Scientist: A tryptophan on a loop stands out in this site on spermidine acetyltransferase from Pseudomonadota. The binder is an antibody Fv.

The target sequence is: MIELRTITRDDWETCIDLKVARHQAHFVASNLYSLAQSRFLPGFRAVGIHHGGRMVGFALYGPDADDGHYWLYRLMIDRRYQGKGHGRAALQRIIASVRRTRRRSDRLMVAYAVDNDVARQLYRDAGFVEQGLAPWGETMACLMLPEPSHRSGTVAGAPGGRAAHGVPA

The starting heavy and light chains are: VH: EVQLVQSGAEVKKPGSSVKVSCKASGGSFSTHKISWVRQAPGQGLEWMGGIIPGGDFTNYAQKFQGRVTITADESTSTAYMELSSLRSEDTAVYYCARSKKGDLLSLDSWGQGTLVTVSS VL: NFMLTQPHSVSESPGKTVTISCTRSSGDDGGYFFYWYQQRPGSAPTTVIYRSSNRPSGVPDRFSGSIDSSSNSASLTISGLKTEDEADYYCQSSDESTLYIVFGGGTKLTVL

A model of the two together, with the target as the first chain:
């Protein structure tokens, strides 16, 4: 079972030791960088992704100060734990977390490199709809988050610097 | 759209200080990193340091540690770079540049540059 | 703590392809990117490649970026060279532990 847990003083060193494969490194910032950055992102959560009591990955998500929408800035699974569906399960937990937190935003945004086919497939399978290229050249995608009743989805949003991916399955 | 407008050119004597301003418009000011980069005549780009205004965070390249002070005023969306103990080799164009949202290591938007000339 | 090394200059004829290399003297196991900037005389730099391979809006598709992770290097490739591509090109990478930004020495591209 995948659980999201806030990074603490007791496990931040475990978090920064998690690495993607070297050929994936140009798609995602290091966890050390992301933890440092999270101090400057009000309302964002920096979470460890846990399976069986072990941290296997990391995510960084929250409400963007410029557009007010929720963004998933980082999602990674350590190379030793990839290919087991953890990335897909973590993404579902993040989506659920954003739904519960809801504020004024009705969507979750991602951006990923145009040549990151693993990320593209991961987000498409979760219902994200590609919205074209961001001004900085990455592909943007959007998941509409309907109210508890129901809602149709549409897209918007724009930050740079997300890095997604942890290779799933 | 983000715009960065810098203060005008300055002529300074050796041993004095200069303070260059960089006013940002568009987007959030407090959550982006504003970096200062200089370029001496005929030379390459050299990063001096940067600030994240809302986080009260600054960092400086070791070469400039002790001589440069970078500050920001959130109420006017303006960053400042002050370089002290000026020498002739500090003659350069000084740029401010703002990071892309979510990528504090990028230099996405650049100011027009401020020429600082240090001469006796 | 690290340096980025670029060739000082490159030249090539219009219509041809040029590749500018950028080698990082040391690196860690992840989370570092390369950025490329174009600077014409008298102007501020502009980004032509974001995070190693992404092309910002308005940058022609004849510009491309690539990574060789085994050698800690990046390349900027410009195909179909035009005289307007004549400029200085800088690569950038970063030290994630300090958020320190490092530029290469720059490469002057001459299109003749």
């Amino acid at each position: 079972m995948i659980e999201l847990r806030t990074i603490t003083r007791d496990d931040w060193e475990t978090c920064i030791d998690l690495k993607v494969a070297r050929h994936q490194a140009h798609f995602v910032a290091s966890n050390l960088y992301s933890l440092a950055q999270s101090r400057f992102l009000p309302g964002f959560r920096a979470v460890g992704i846990h399976h069986g009591g072990r941290m296997v990955g990391f995510a960084l998500y929250g409400p963007d100060a410029d557009d007010g929408h929720y963004w998933l800035y980082r999602l990674m699974i350590d190379r030793r734990y990839q290919g087991k569906g953890h990335g897909r399960a973590a993404l579902q937990r993040i989506i659920a977390s954003v739904r519960r937190t809801r504020r004024r935003s009705d969507r979750l945004m991602v951006a990923y490199a145009v040549d990151n086919d693993v990320a593209r497939q991961l987000y498409r399978d979760a219902g994200f709809v590609e919205q074209g290229l961001a001004p900085w050249g990455e592909t943007m995608a959007c998941l509409m988050l309907p109210e508890p009743s129901h809602r149709s989805g549409t897209v918007a949003g724009a930050p740079g610097g997300r890095a997604a991916h942890g290779v799933p399955a | 759209e983000v715009q960065l407008v810098q203060s005008g050119a300055e002529v300074k004597k050796p041993g004095s200080s200069v303070k260059v301003s960089c006013k940002a418009s568009g987007g959030s000011f407090s959550t982006h990193k504003i970096s200062w980069v200089r370029q001496a005549p005929g030379q390459g780009l050299e990063w001096m340091g940067g600030i994240i205004p809302g986080g009260d965070f600054t960092n400086y390249a070791q070469k400039f540690q002790g001589r440069v002070t970078i500050t920001a005023d959130e109420s006017t969306s303006t960053a400042y770079m002050e370089l002290s103990s000026l020498r002739s080799e500090d003659t350069a164009v000084y740029y401010c540049a703002r990071s892309k949202k979510g990528d504090l290591l990028s230099l996405d938007s650049w100011g027009q540059g401020t020429l600082v000339t240090v001469s006796s | 703590n690290f340096m980025l090394t670029q060739p000082h200059s490159v030249s090539e004829s219009p219509g041809k392809t040029v590749t500018i290399s950028c080698t990082r003297s040391s690196g860690d196991d992840g989370g570092y990117f390369f950025y490329w900037y174009q600077q014409r005389p008298g102007s501020a730099p502009t980004t032509v490649i974001y995070r190693s391979s992404n092309r910002p809006s308005g940058v022609p598709d004849r510009f491309s970026g690539s990574i060789d992770s085994s050698s800690n290097s990046a390349s900027l490739t410009i195909s179909g060279l035009k005289t307007e591509d004549e400029a200085d090109y800088y690569c950038q990478s970063s030290d994630e532990s300090t958020l320190y930004i490092v530029f290469g020495g720059g490469t002057k591209l001459t299109v003749l």

How should I read the variants?

Colleague: Every structure and every effect on binding comes from computational prediction, with nothing measured. Antibody residues are marked heavy or light, and the rest belong to the target, including that tryptophan, W136. Numbering is sequential along each chain and follows no antibody scheme. The starting design is the running best until something outranks it.

Scientist: What does heavy S28->K + heavy I52->Y do, in CDR-H1 and CDR-H2?

Colleague: It scores far below the start. Heavy S28 rests on A65 and makes a backbone hydrogen bond with D66, while heavy I52 lies against F40. The larger replacements may not fit, but the variant has no reliable pose and neither change is isolated.

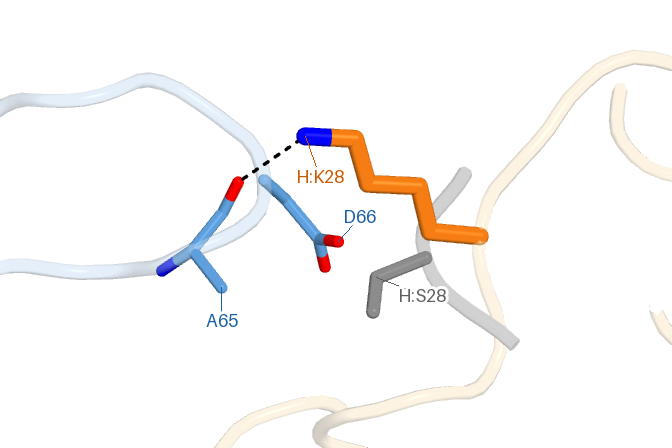
Heavy S28->K near target A65 and D66, with the old side chain gray, the new one orange and target residues blue. These views use one predicted model apiece and draw its polar contacts as dashes; the discussion ignores those that don't recur across predictions.

Scientist: And light N54->L, in CDR-L2?

Colleague: That is predicted to impair binding severely. The asparagine fits against A113, G137 and E138, while the leucine variant cannot be placed with confidence. A polar amide probably suits this partly acidic patch better than a branched hydrocarbon.

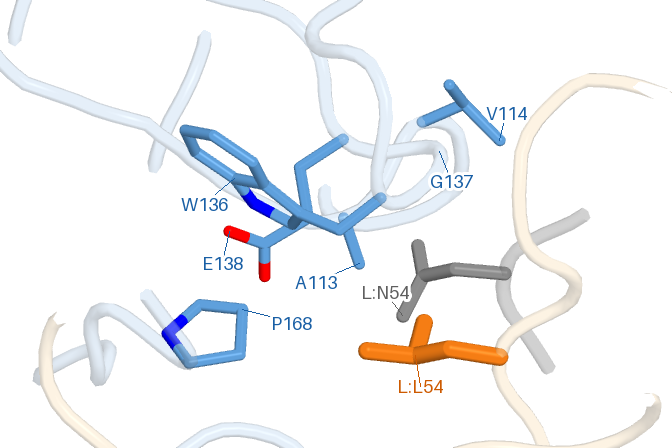
Light N54->L with target A113, V114, G137 and E138.

Scientist: What about light F33->M + light S53->N, in CDR-L1 and CDR-L2?

Colleague: The pair is computed to be strongly unfavorable. Light F33 covers H26 through A29, whereas light S53 only grazes D115. Losing the broad ring is a plausible cause, though the changes come together and the new contacts are uncertain.

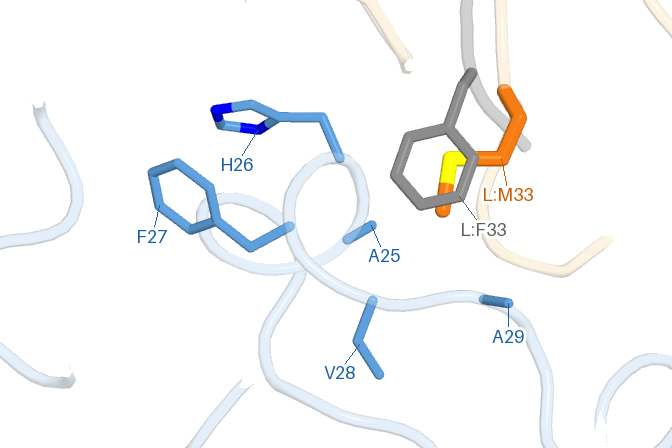
Light F33->M beside the target stretch from A25 to A29.

Scientist: How does heavy F57->D fare, in CDR-H2?

Colleague: It is predicted to bind far worse. The original ring sits against F40 on a target helix, and no dependable pose emerges with aspartate. A short, charged group is presumably a poor partner for that nonpolar surface.

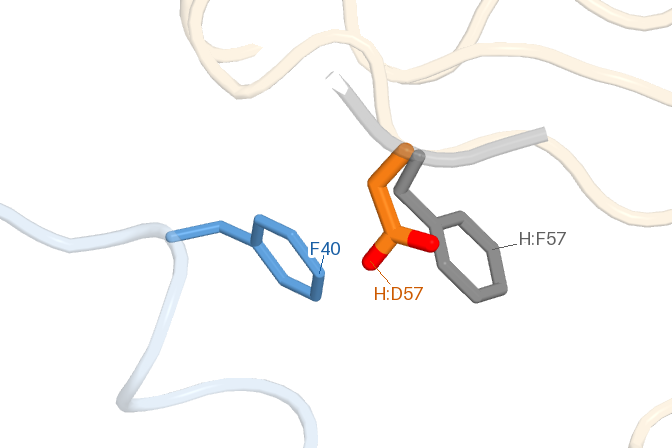
Heavy F57->D near target F40, with the variant overlaid on the earlier design's pose.

Scientist: What happens with light Y32->A, in CDR-L1?

Colleague: It scores below the running best. The tyrosine only brushes R22 and A25, and the variant's placement is uncertain, so contacts explain little. The ring might help shape its own loop.

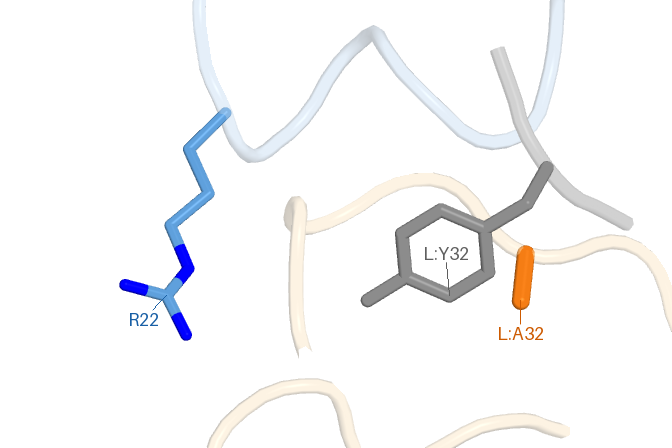
Light Y32->A with target R22.

Scientist: And next door, light G31->L?

Colleague: That is predicted to be deleterious. The glycine has no persistent target contact, and the variant has no trustworthy pose. The loop may need glycine's small size or backbone freedom.

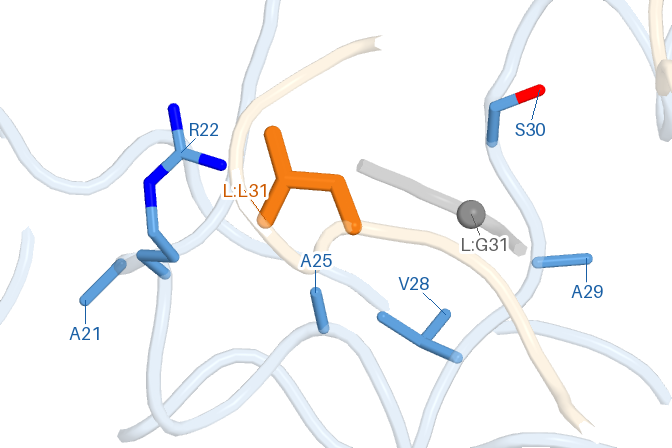
Light G31->L overlaid on the earlier design's pose, near target R22, A25 and V28.

Scientist: What of light Y50->F + light P56->I, in the framework and CDR-L2?

Colleague: Together they are predicted to be neutral, so the start remains the running best. Both positions still touch W136. Light position 50 trades E138 for R162, which heavy K100 also picks up. Keeping nonpolar surface against the tryptophan may be enough here.

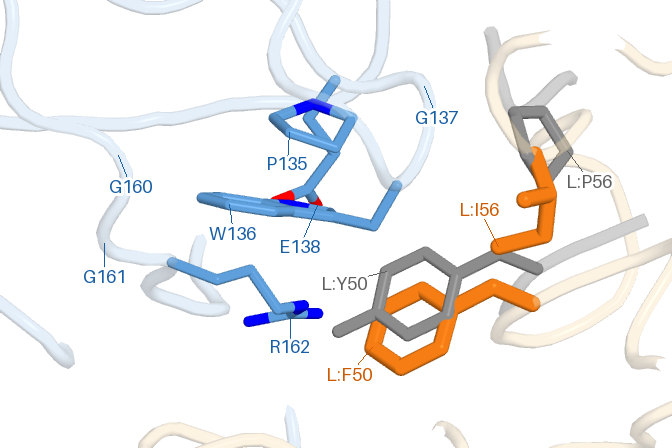
Light Y50->F + light P56->I around target W136, E138 and R162.

Scientist: How does light L99->F do, in CDR-L3?

Colleague: It is predicted to improve binding and becomes the running best. Leucine touches only Y33, while phenylalanine also reaches A36 and F40. These lie along one face of a helix, which the larger ring seems to cover more fully.

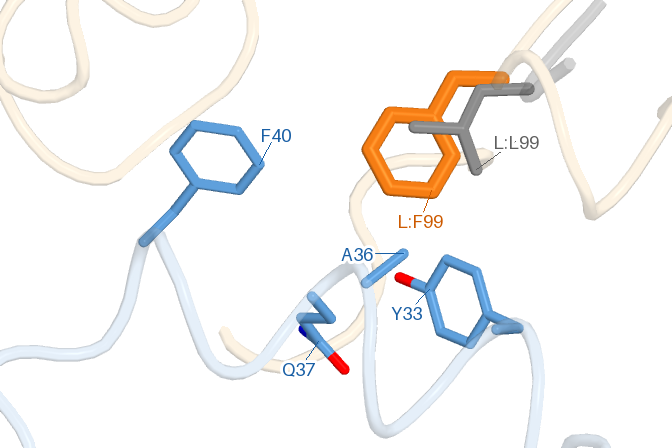
Light L99->F alongside target Y33, A36, Q37 and F40.

Scientist: On that background, what does light S53->Y do?

Colleague: It scores far below the running best. Serine sits at the edge of contact with D115, and the tyrosine variant has no convincing placement. There may be too little room, which would also fit the earlier variant carrying asparagine here.

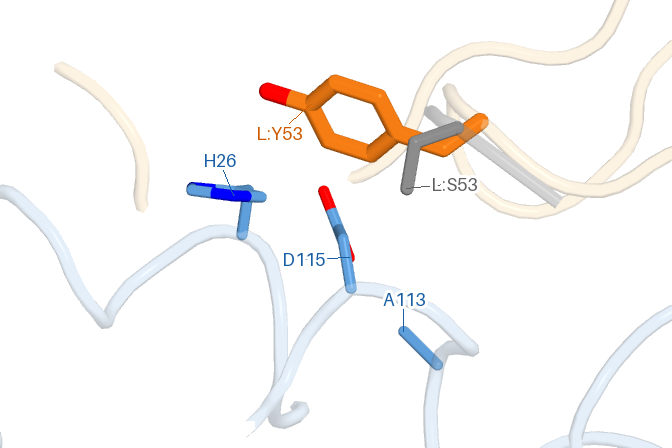
Light S53->Y near target H26, A113 and D115.

Scientist: And heavy D108->L, in CDR-H3?

Colleague: This is computed to be favorable and is carried forward. Aspartate has no steady partner on the target, but leucine lies against W136, probably giving the indole more hydrophobic cover. Elsewhere, light N54 gains a hydrogen bond to the V114 backbone, and light F99 loses touch with F40.

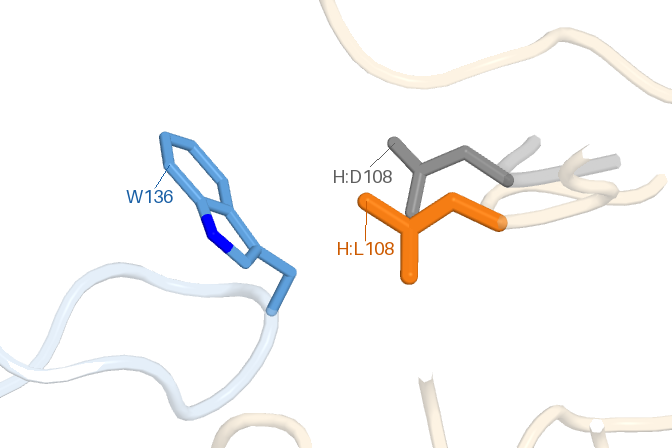
Heavy D108->L beside target W136.

Scientist: What about heavy F57->S?

Colleague: It is predicted to be strongly deleterious. Serine still touches F40, but heavy T31 comes away from A65, and light E96 from Y33. Taken with the aspartate variant, this suggests that losing the ring is costly even when no charge is added.

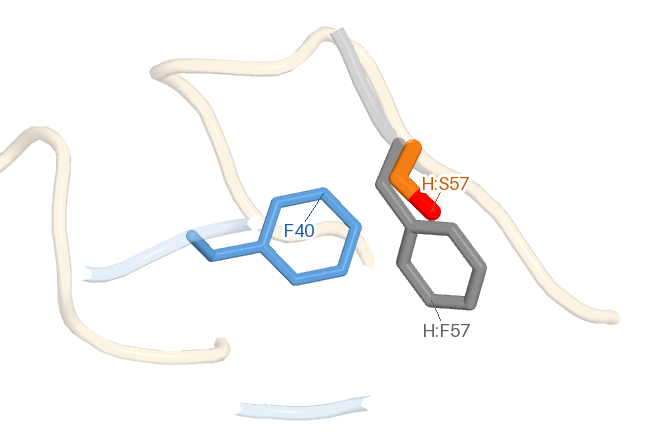
Heavy F57->S with target F40.

Scientist: How does light E96->Q fare, in CDR-L3?

Colleague: It scores above the running best and replaces it. Glutamate hydrogen-bonds to S30 and touches Y33. Glutamine gives up the Y33 contact in this variant, but keeps the S30 bond and adds one to that residue's backbone. Light N72 also gains a hydrogen bond to R22. The amide may suit this loop because it can donate hydrogen bonds as well as accept them.

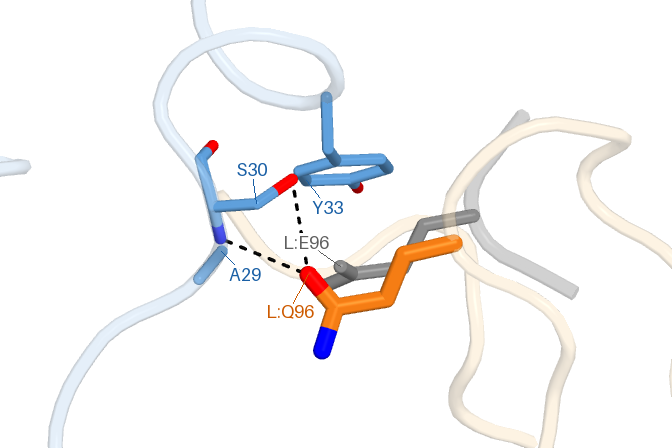
Light E96->Q near target A29, S30 and Y33.

Scientist: And heavy F57->Y?

Colleague: That is predicted to be neutral, and phenylalanine stays. Tyrosine meets F40 too. Across the substitutions here, the aromatic ring appears to be what counts, with the hydroxyl making little difference.

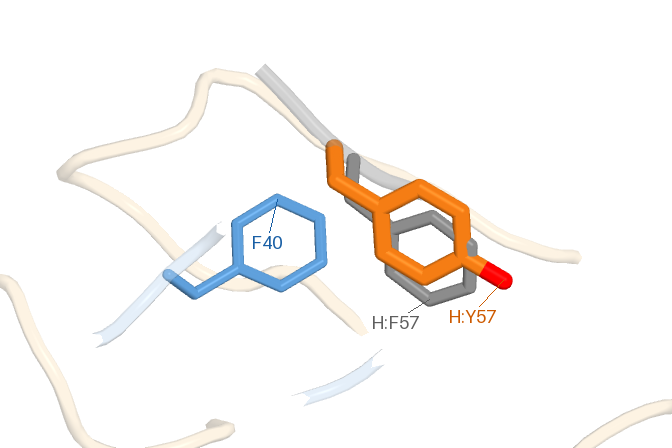
Heavy F57->Y beside target F40.

Scientist: What does light G30->N + light Y50->F do, in CDR-L1 and the framework?

Colleague: It is predicted to bind worse. Where glycine skims A25, asparagine hydrogen-bonds to K19 and touches S30, and light Q96 picks up Y33. However, light position 50 loses E138 while keeping W136, and heavy G102 loses its backbone hydrogen bond with Q37. The losses may outweigh the gains, but neither change can be blamed alone.

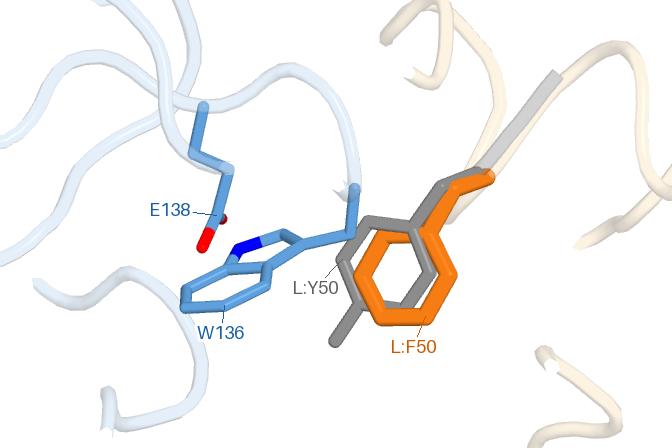
Light Y50->F with target W136 and E138.

Scientist: What about light F99->Y?

Colleague: It is computed to be unfavorable. Either ring contacts Y33 and A36, yet heavy K101 loses contact with W136 and the bond between heavy G102 and Q37 disappears. The local contacts don't explain this, though the hydroxyl might shift how CDR-H3 sits.

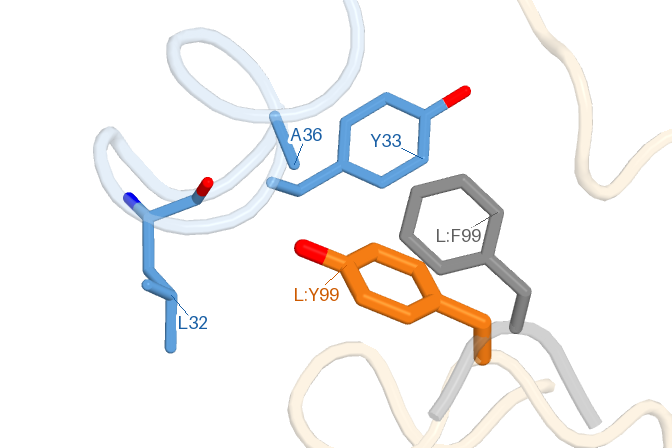
Light F99->Y near target L32, Y33 and A36.

Scientist: And heavy G55->W, in CDR-H2?

Colleague: That is predicted to impair binding greatly. Glycine hardly reaches F40, whereas tryptophan presses on both Q37 and F40, and light Y32 gains a backbone hydrogen bond with A25. But heavy I52 loses F40, heavy S28 loses A65, and heavy H32 loses its hydrogen bond to D66. The bulky ring seems to displace the neighboring heavy loops from their partners.

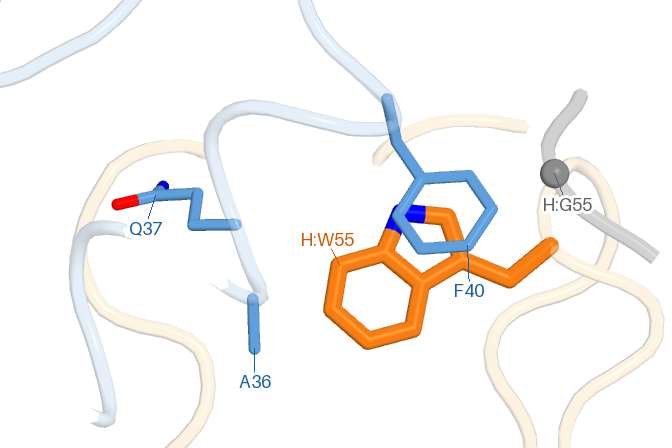
Heavy G55->W with target A36, Q37 and F40.

Scientist: What happens with heavy K100->A + heavy G102->M, both in CDR-H3?

Colleague: The pair is predicted to be beneficial and becomes the running best. Alanine gives up most of lysine's contact with W136. Methionine reaches W71 and Y73, keeping glycine's backbone hydrogen bond with R74 but not the one with Q37. Heavy K101 now makes a backbone bond with Q37 and touches Y73, losing its packing against D66, while light Q96 meets Y33. Filling space beside the aromatic rings with a flexible, nonpolar side chain may explain the gain, but neither change is isolated.

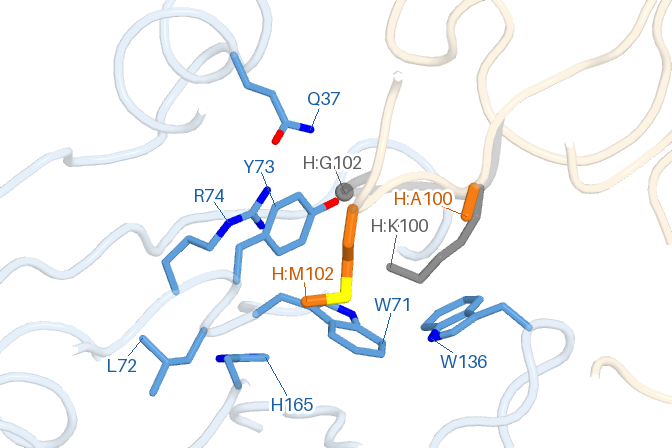
Heavy K100->A + heavy G102->M among target Q37, W71, Y73, R74 and W136.

Scientist: Which design ranks highest overall?

Colleague: That one, carrying light L99->F + heavy D108->L + light E96->Q + heavy K100->A + heavy G102->M. It is predicted to bind far better than the start, with a confidently modelled interface.

Its sequences are: VH: EVQLVQSGAEVKKPGSSVKVSCKASGGSFSTHKISWVRQAPGQGLEWMGGIIPGGDFTNYAQKFQGRVTITADESTSTAYMELSSLRSEDTAVYYCARSAKMDLLSLLSWGQGTLVTVSS VL: NFMLTQPHSVSESPGKTVTISCTRSSGDDGGYFFYWYQQRPGSAPTTVIYRSSNRPSGVPDRFSGSIDSSSNSASLTISGLKTEDEADYYCQSSDQSTFYIVFGGGTKLTVL

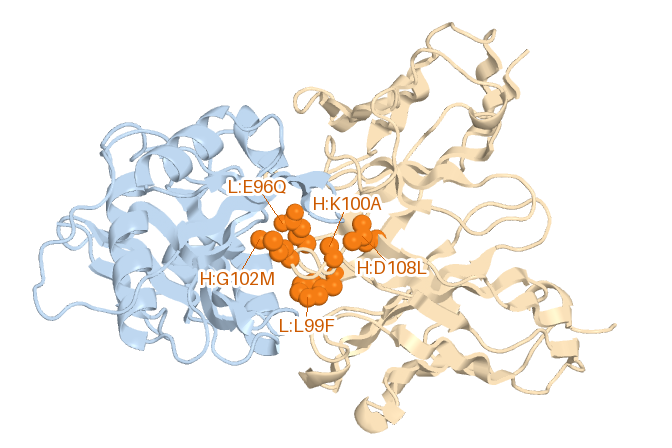
The whole final complex, with the target pale blue, the binder pale orange and side chains that differ from the start as orange spheres.

Scientist: So what does this target want from a binder?

Colleague: The predictions favor nonpolar cover for its aromatic residues. That means a ring at heavy 57, beside heavy I52, for F40, and phenylalanine at light 99, with heavy L105, for Y33. Heavy L108, light Y50 and light P56 meet W136. Heavy M102, favored together with heavy A100, lies against W71 and Y73, and light F33 spans H26 to A29.

Among the polar contacts, they favor amides at light 54 and light 96, which hydrogen-bond to V114 and S30. The best model also has heavy K101 forming salt bridges with D64 and D67, and CDR-H3 making backbone hydrogen bonds with Y33, Q37 and R74.

They disfavor small polar residues at heavy 57, leucine at light 54, alanine at light 32, a hydroxyl on the light 99 ring, and bulk at heavy 55, light 31 or light 53. Added contacts appear to help only when they outweigh what is lost elsewhere in the interface.